Substitutions in a minibinder against a Flavobacterium tetratricopeptide repeat protein

The starting design is a 67-residue minibinder that lays two helices against a largely helical surface of its target, a tetratricopeptide repeat protein from Flavobacterium sp., possibly represented here by a single domain.

Target sequence: MKYFILTILFFTTAINAQKKTNPKVALDSTNYYIELANFHKKNNNFRSSQEYIQKAIEFAEIKKDIQAQADAYSFLGSVYFELKKIEDAIQTFDKSIKLYSTQKPSSNQAYALYNLGVCYVEMKDCSKAEFYFKGAENIYEIIEIPEAKEMVNLQKGIVYRAKGEN

Starting design: SPSRRGALTREERRLYDRALALERELRALEDRDDDGDADDATRARADAVADELSRVLKEYAFVRDSD

The predicted pose of the binder on its target:
Amino acid sequence: MKYFILTILFFTTAINAQKKTNPKVALDSTNYYIELANFHKKNNNFRSSQEYIQKAIEFAEIKKDIQAQADAYSFLGSVYFELKKIEDAIQTFDKSIKLYSTQKPSSNQAYALYNLGVCYVEMKDCSKAEFYFKGAENIYEIIEIPEAKEMVNLQKGIVYRAKGEN
Amino acid sequence: SPSRRGALTREERRLYDRALALERELRALEDRDDDGDADDATRARADAVADELSRVLKEYAFVRDSD
């Protein structure tokens, strides 16, 4: 059985030439490493993806950018999920969600909650899965994202199939 | 948004190969800067390579996810 995991949405960020007049800033950009991590993940180069996202986490922590830390941990969780390291994915998504809880609600927060729910379906813990899916639904209601209805329907289908497999 | 893992088209392959080449060059330039061997010309080249890589990565993402 293969469950669909959502890749978090990164806004396309230009490496701004003005912001790159300092070469150290250009080479250490959190968004830059996230773009490289995403590129490799989309091409199934999960080791390279993990390497780059870990660099993004380090840079985000130095900058004290909590949103970027949360996004990067959520991305790392999705890499662990693709590697079939579900317990590592759970721990990593949990860290991301704790960081998101201190920030404005966002679609990436909802995706992290959804993905943690999927992880618990993989662990055969439908009760925890439904708990985190409800958390994602609460965020969808707050921010009214365009794909919210499709996400709720997807979550319902996942739970239905998981309960049927018992 | 859904993720796709199908085979690369010719354009996607061209962008993929270009991105890997730029990535290799940028890593070499970053290594020189981290070792303290970088001068202004090296840093300017790193900026140019990073700009081109970002452009290539965005174009790849667009063509990969648009169909």
């Amino acid at each position: 059985m293969k469950y669909f995991i959502l890749t978090i949405l990164f806004f396309t960020t230009a490496i701004n030439a003005q912001k790159k007049t300092n070469p150290k800033v250009a080479l250490d950009s959190t968004n830059y490493y996230i773009e490289l991590a995403n590129f490799h993940k989309k091409n199934n180069n999960f080791r390279s993806s993990q390497e780059y996202i870990q660099k993004a986490i380090e840079f985000a922590e130095i900058k004290k950018d909590i949103q970027a830390q949360a996004d990067a941990y959520s991305f790392l969780g999705s890499v662990y999920f693709e590697l079939k390291k579900i317990e590592d994915a759970i721990q990593t998504f949990d860290k991301s969600i704790k960081l998101y809880s201190t920030q404005k609600p966002s679609s990436n927060q909802a995706y992290a909650l959804y993905n943690l729910g999927v992880c618990y379906v993989e662990m055969k813990d439908c009760s925890k899965a439904e708990f985190y899916f409800k958390g994602a639904e609460n965020i969808y209601e707050i921010i009214e994202i365009p794909e919210a209805k499709e996400m709720v329907n997807l979550q319902k289908g996942i739970v239905y199939r998981a309960k049927g497999e018992n | 948004s859904p993720s796709r893992r199908g085979a690369l088209t010719r354009e996607e392959r061209r962008l993929y190969d270009r991105a890997l080449a730029l990535e290799r060059e940028l890593r070499a330039l970053e290594d020189r800067d981290d070792d303290g061997d970088a001068d202004d010309a090296t840093r300017a080249r790193a900026d140019a390579v990073a700009d081109e890589l970002s452009r290539v990565l965005k174009e790849y993402a667009f063509v990969r996810d648009s169909d």

In binder helix 1, Tyr16, Ala19 and Leu20 gather around target Phe39, while Glu23 and Arg27 hydrogen-bond to target Tyr52. Helix 2 brings Leu57 and Tyr60 against the same phenylalanine, and binder Leu26 and Leu53 meet target Tyr32. All structures and effects described here are computed predictions that have not been verified by experiment. Each variant is made from, and compared with, the best design so far, called the parent sequence.

(1) With R5K/R27N/D47Y introduced, the predicted affinity holds about steady. Binder Tyr47 rests on target Lys20, Pro23 and Ala26 and hydrogen-bonds to the backbone of target Asn22, a loop that the aspartate only grazed. The short binder Asn27, however, loses the arginine's hydrogen bond to target Tyr52. Binder position 5 makes no lasting contact either way. Gain and loss may cancel, or both may be minor. The parent sequence is retained.

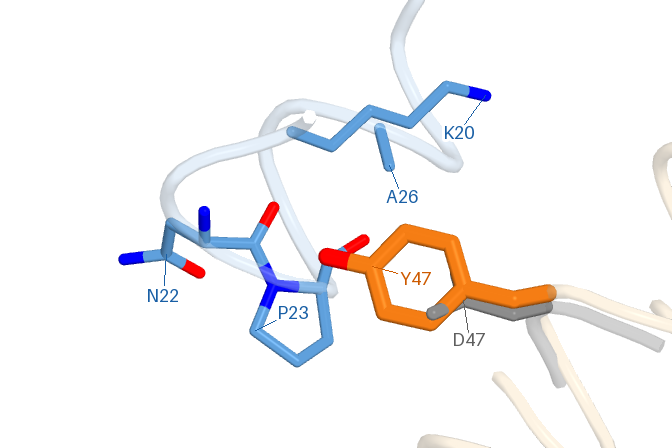
D47Y beside target Lys20, Asn22, Pro23 and Ala26, with the old side chain in gray, the new one in orange and target residues in blue. The close-ups each come from a single predicted structure, whose polar contacts are dashed; only those that persist from model to model count as bonds in the text.

(2) The predicted change in binding for E30D/D51E/K58N is a large decrease. In the parent sequence, Glu30 and Lys58 only brush target Tyr33 and Glu35, respectively, and Asp51 has no regular partner. The variant cannot be placed reliably on the target, a result that such light contacts do not explain. It is discarded.

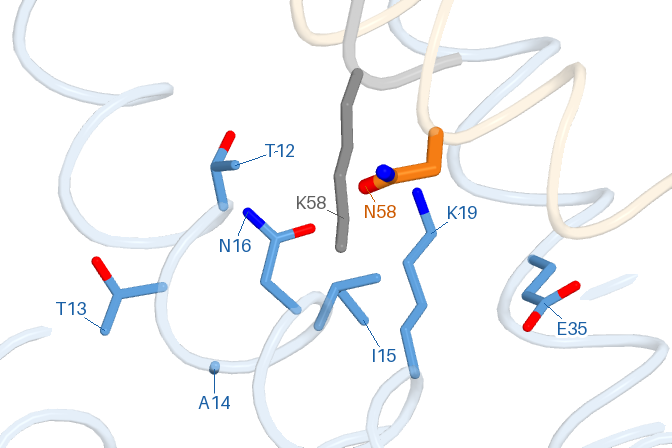
K58N with nearby target residues, including Thr13, Asn16, Lys19 and Glu35.

(3) For L26A, predicted binding is sharply up. Binder Leu26 in helix 1 lay against target Tyr32, whereas alanine hardly reaches the ring, and the binder shifts position. The leucine may have acted as a wedge, so that trimming it lets the helices seat more comfortably. This variant becomes the parent sequence.

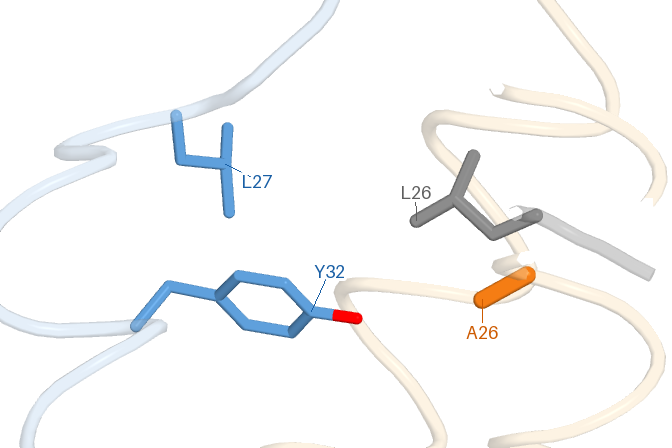
L26A beside target Leu27 and Tyr32.

(4) With T9S/A26L/L57A introduced, the modelled affinity falls steeply. No dependable binding arrangement emerges, and the variant is dropped. A26L undoes the preceding gain, and L57A truncates a binder side chain that spanned target Glu35, Leu36 and Phe39. Binder Thr9, in a loop, had no lasting contact. Since leucine at position 26 is already unfavorable alone, the cost of L57A cannot be separated out.

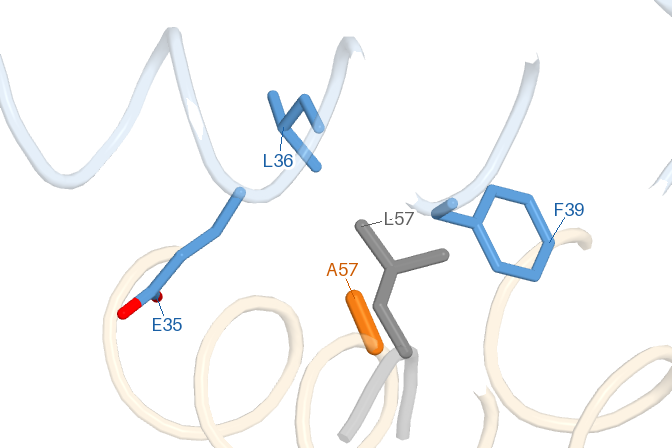
L57A beside target Glu35, Leu36 and Phe39.

(5) The computed effect of Y16F on binding is a large decrease. Binder Tyr16 lay against target Phe39 and Asn43, and without its hydroxyl the complex becomes uncertain. A polar ring tip may suit the neighboring asparagine, but the packing contacts alone do not account for so large an effect. Tyr16 stays.

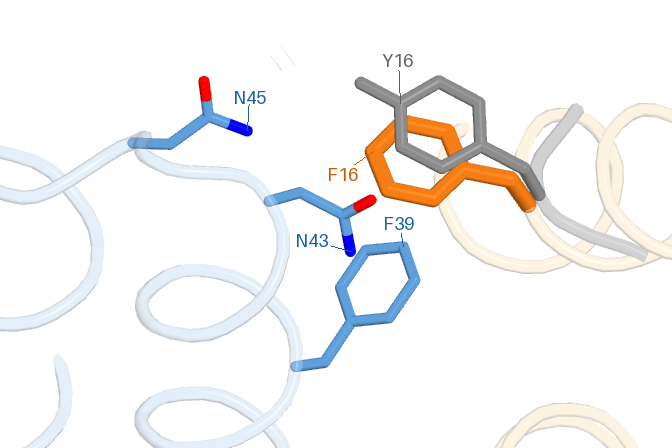
Y16F laid onto the pose of the parent sequence, with target Phe39, Asn43 and Asn45.

(6) For A26Y, predicted binding is far down. A large aromatic ring replaces the binder alanine that just reached target Tyr32, and the variant has no well-defined placement. Both leucine and tyrosine thus fare much worse than alanine, which suggests that room here is limited. Ala26 is kept.

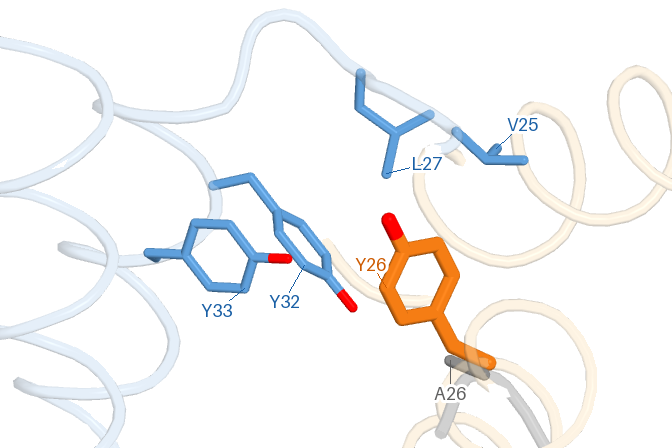
A26Y among target Val25, Leu27, Tyr32 and Tyr33.

(7) With R4E/E30K/L53N introduced, the expected affinity is about unchanged. Binder Asn53 gives up the leucine's contact with target Leu36 but stays against target Tyr32 and adds a hydrogen bond to it. Binder Lys30 loses the glutamate's hydrogen bond to target Tyr33, and R4E removes a glancing contact with target Asn44. The binder moves, and its Arg64 gains a hydrogen bond to target Asn43. The new polar contacts may offset the losses. None of the substitutions is carried forward.

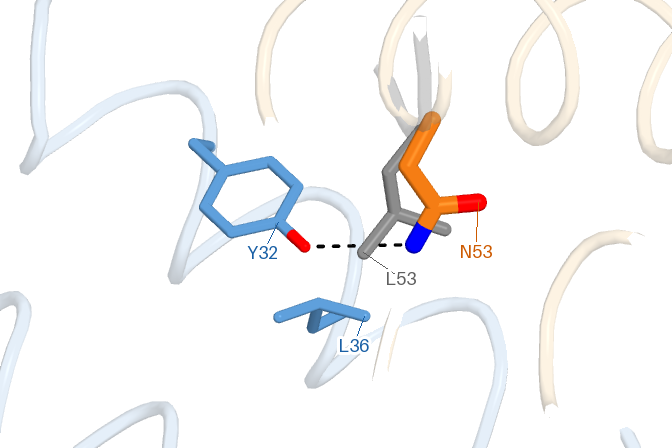
L53N beside target Tyr32 and Leu36, with the old binder laid onto the new pose.

(8) The predicted change in binding for D51F/Y60L is a large decrease. Binder Tyr60 lay across target Phe39 and Asn43 and hydrogen-bonded to the latter. In the shifted complex, leucine keeps only the phenylalanine contact, while binder position 51 has no consistent partner before or after. Loss of the tyrosine's reach and hydroxyl is the likelier cause, although it is not tested alone. The parent sequence stands.

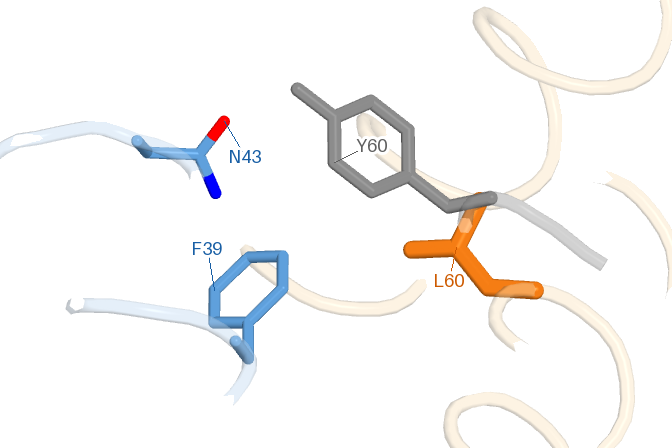
Y60L beside target Phe39 and Asn43.

(9) For E23L/R43N/L57M, modelled binding is sharply down. Binder Glu23 hydrogen-bonded to target His40 and Tyr52, which a leucine side chain cannot do. L57M reshapes the packing against target Glu35, Leu36 and Phe39, and binder Arg43 had no stable contact. Leaving polar target groups unpaired is a plausible cause, but the complex is too uncertain to inspect and the substitutions come together. All are rejected.

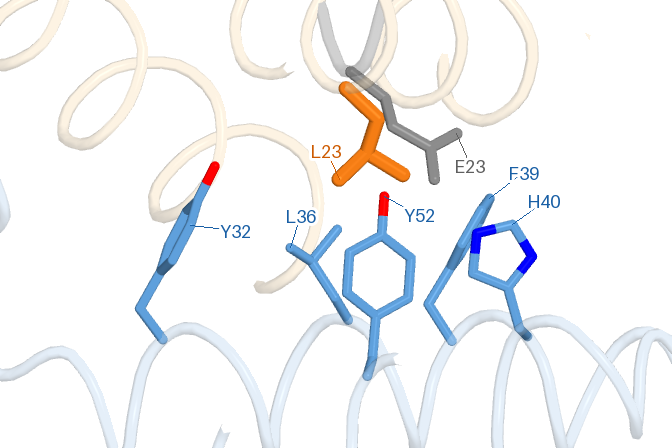
E23L laid onto the pose of the parent sequence, with target residues including Leu36, His40 and Tyr52.

(10) With D33E/R64W introduced, the predicted affinity rises. Binder Arg64, near the end of helix 2, had no persistent partner, whereas tryptophan settles against target Lys42 as the binder repositions. A broad indole ring suits the aliphatic stem of a lysine, and the exchange also removes a positive charge near it. D33E loses a faint contact with target Pro23. The contacts point to Trp64 without isolating it, and both substitutions enter the parent sequence.

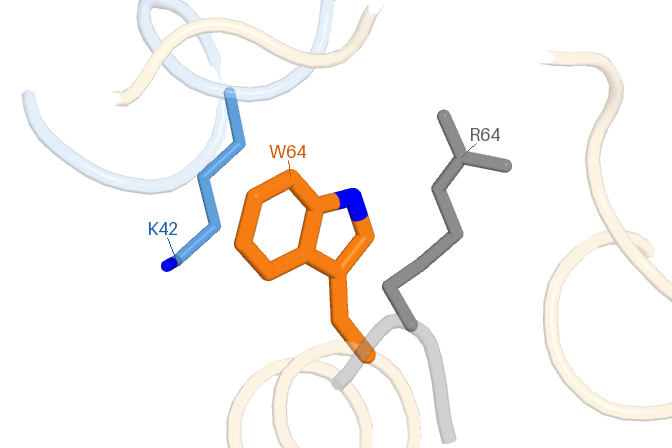
R64W beside target Lys42.

(11) The computed change in binding for E30R/R32L/D51R is an increase. The binder shifts again. Its Arg51 lies along target Leu27, which the shorter aspartate only grazed, and hydrogen-bonds to the backbone of target Val25. Binder Arg30 preserves a hydrogen bond to target Tyr33, but the glutamate's salt bridge with target Lys55 gives way to neighboring positive charges. Binder position 32 remains without a regular contact. The new hold on the target loop may outweigh the repulsion. All three substitutions are carried forward.

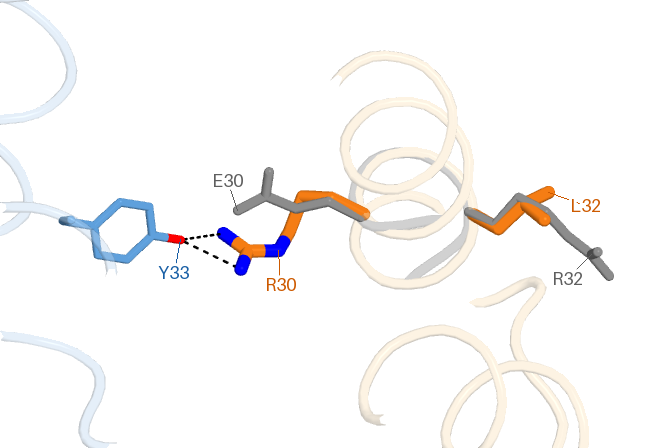
E30R/R32L with target Tyr33, the old binder laid onto the new pose.

(12) For R30F/R51H/L57N, expected binding is far down. Binder Phe30 cannot reproduce the arginine's hydrogen bond to target Tyr33, binder His51 may be too short to reach the backbone of target Val25, and L57N puts a polar amide where leucine covered target Leu36 and Phe39. Any of these could contribute, and no trustworthy geometry is available to distinguish them. The variant is set aside.

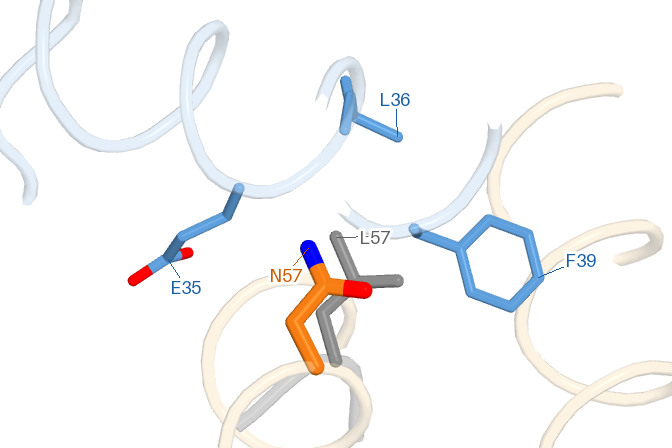
L57N laid onto the pose of the parent sequence, with target Glu35, Leu36 and Phe39.

(13) With R27L introduced, the modelled affinity stays about level. Binder Arg27 hydrogen-bonded to target Tyr52, and leucine merely skims that residue. The bond therefore appears dispensable, perhaps because binder Glu23 also engages the tyrosine. This agrees with variant 1, which included R27N. The parent sequence keeps Arg27.

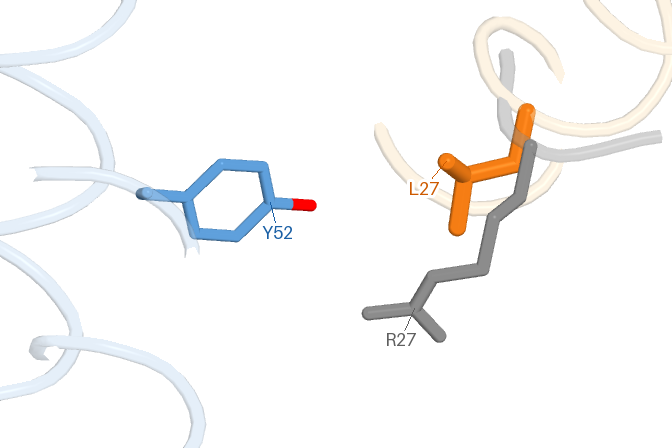
R27L beside target Tyr52.

(14) The predicted effect of L8F/S54N on binding is a decrease. Binder Ser54 hydrogen-bonded to target Glu35, but the larger asparagine leans on target Leu27 instead. The salt bridge from binder Lys58 to the same glutamate also disappears. Binder position 8 only brushes target Asn43 with either side chain, so the lost polar pairings are the more probable cause. Neither substitution is kept.

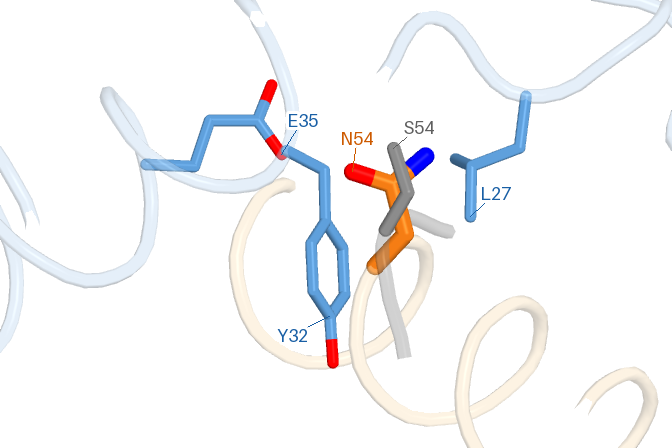
S54N among target Leu27, Tyr32 and Glu35.

(15) For A50L/Y60F/F62Q, computed binding is steeply down. Binder Ala50 sat against target Tyr32, where leucine may be too bulky, and Y60F removes the hydroxyl that bonded to target Asn43. Binder Phe62 made only marginal contact with target Thr13 and Lys20. The variant finds no convincing placement and is dropped. As in variant 8, a role for the binder Tyr60 hydroxyl is suggested but not isolated.

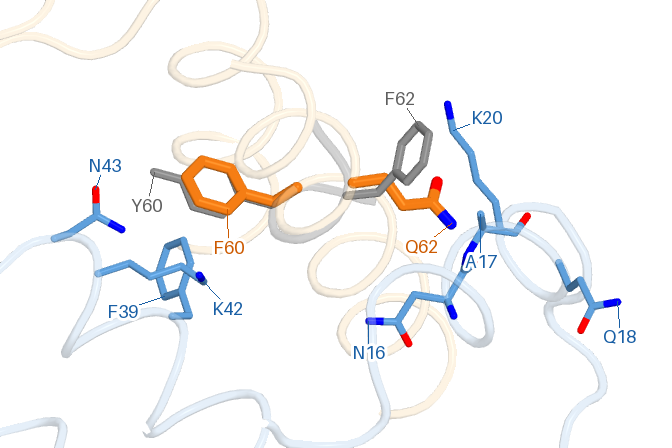
Y60F/F62Q laid onto the pose of the parent sequence, with target residues including Lys20, Phe39 and Asn43.

(16) With R55Y/A61L introduced, the predicted affinity falls. Binder Leu61 presses on target Lys42, which alanine scarcely reached, and binder Tyr55 grazes target Gln18, where arginine had no steady partner. The added contacts do not explain the decline, although the accompanying movement of the binder may worsen the fit elsewhere. The parent sequence is unchanged.

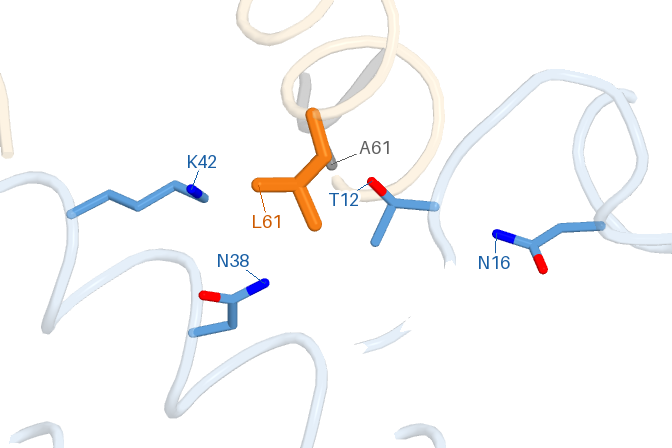
A61L with target Thr12, Asn16, Asn38 and Lys42.

(17) The modelled change in binding for A19G is a decrease. The methyl group of binder Ala19 rested on target Phe39, and glycine retains little of that contact. The binder shifts, and its Arg51 no longer lies against target Leu27. Lost packing and the low helix propensity of glycine may both contribute. Ala19 is retained.

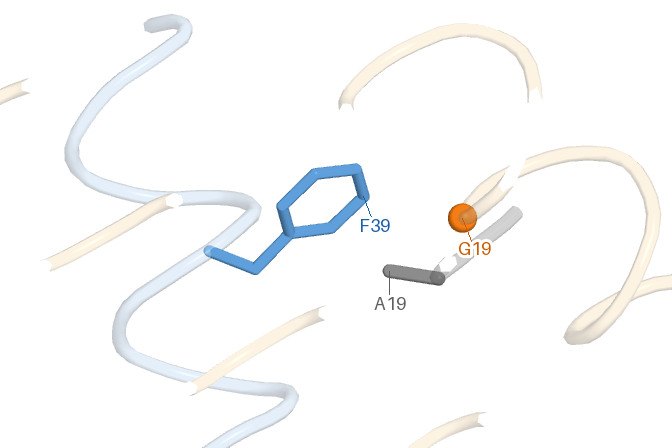
A19G beside target Phe39.

(18) For A19I/R55I, predicted binding is down. Binder Ile19 still meets target Phe39, and binder position 55 has no lasting contact in either form, but binder Arg51 again loses its packing with target Leu27. The bulky, β-branched isoleucine may fit less well than alanine beside the phenylalanine, although an effect of R55I cannot be excluded. The variant is not adopted.

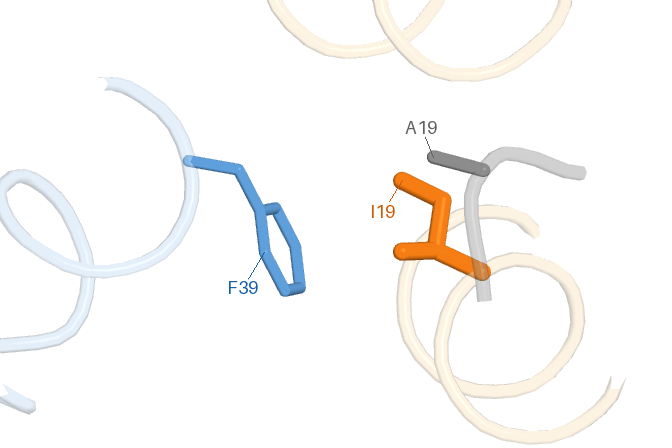
A19I beside target Phe39.

The best design overall is variant 11, which carries L26A/E30R/R32L/D33E/D51R/R64W. Its interface is modelled with confidence, and it is predicted to bind far better than the starting design.

Final design: SPSRRGALTREERRLYDRALALEREARALRDLEDDGDADDATRARADAVARELSRVLKEYAFVWDSD

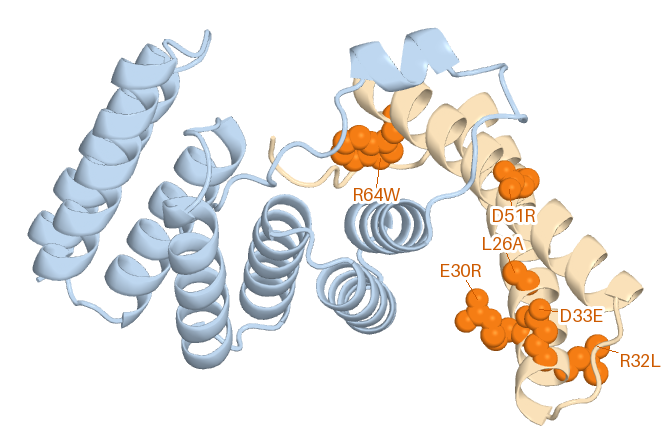
The final complex, with the target in pale blue, the binder in pale orange and side chains that differ from the start as orange spheres.

The predictions favor a binder that surrounds target Phe39 with Tyr16, Ala19, Leu20, Leu57 and Tyr60, and continues this packing over target Tyr32 and Leu36 with binder Ala50 and Leu53. Size matters on this face of the binder: alanine is preferred to leucine or tyrosine at position 26, and to glycine and probably isoleucine at position 19. Tyrosine is preferred to phenylalanine at position 16 and, less certainly, at position 60.

Around this core, the favored design pairs binder Glu23 with target His40 and Tyr52, and binder Ser54 and Lys58 with target Glu35. At the edges, predicted gains accompany a long hydrogen-bond donor at binder position 51, reaching the target loop at Val25, and a large aromatic at binder position 64, against target Lys42, though each arrives with other substitutions. Binder position 27 is tolerant, and position 53 may accept a hydrogen-bonding side chain. The predictions argue against crowding target Tyr32, removing the hydroxyls of the interface tyrosines or leaving target Glu35 unpaired and, from combined substitutions only, against replacing binder Glu23 or Leu57.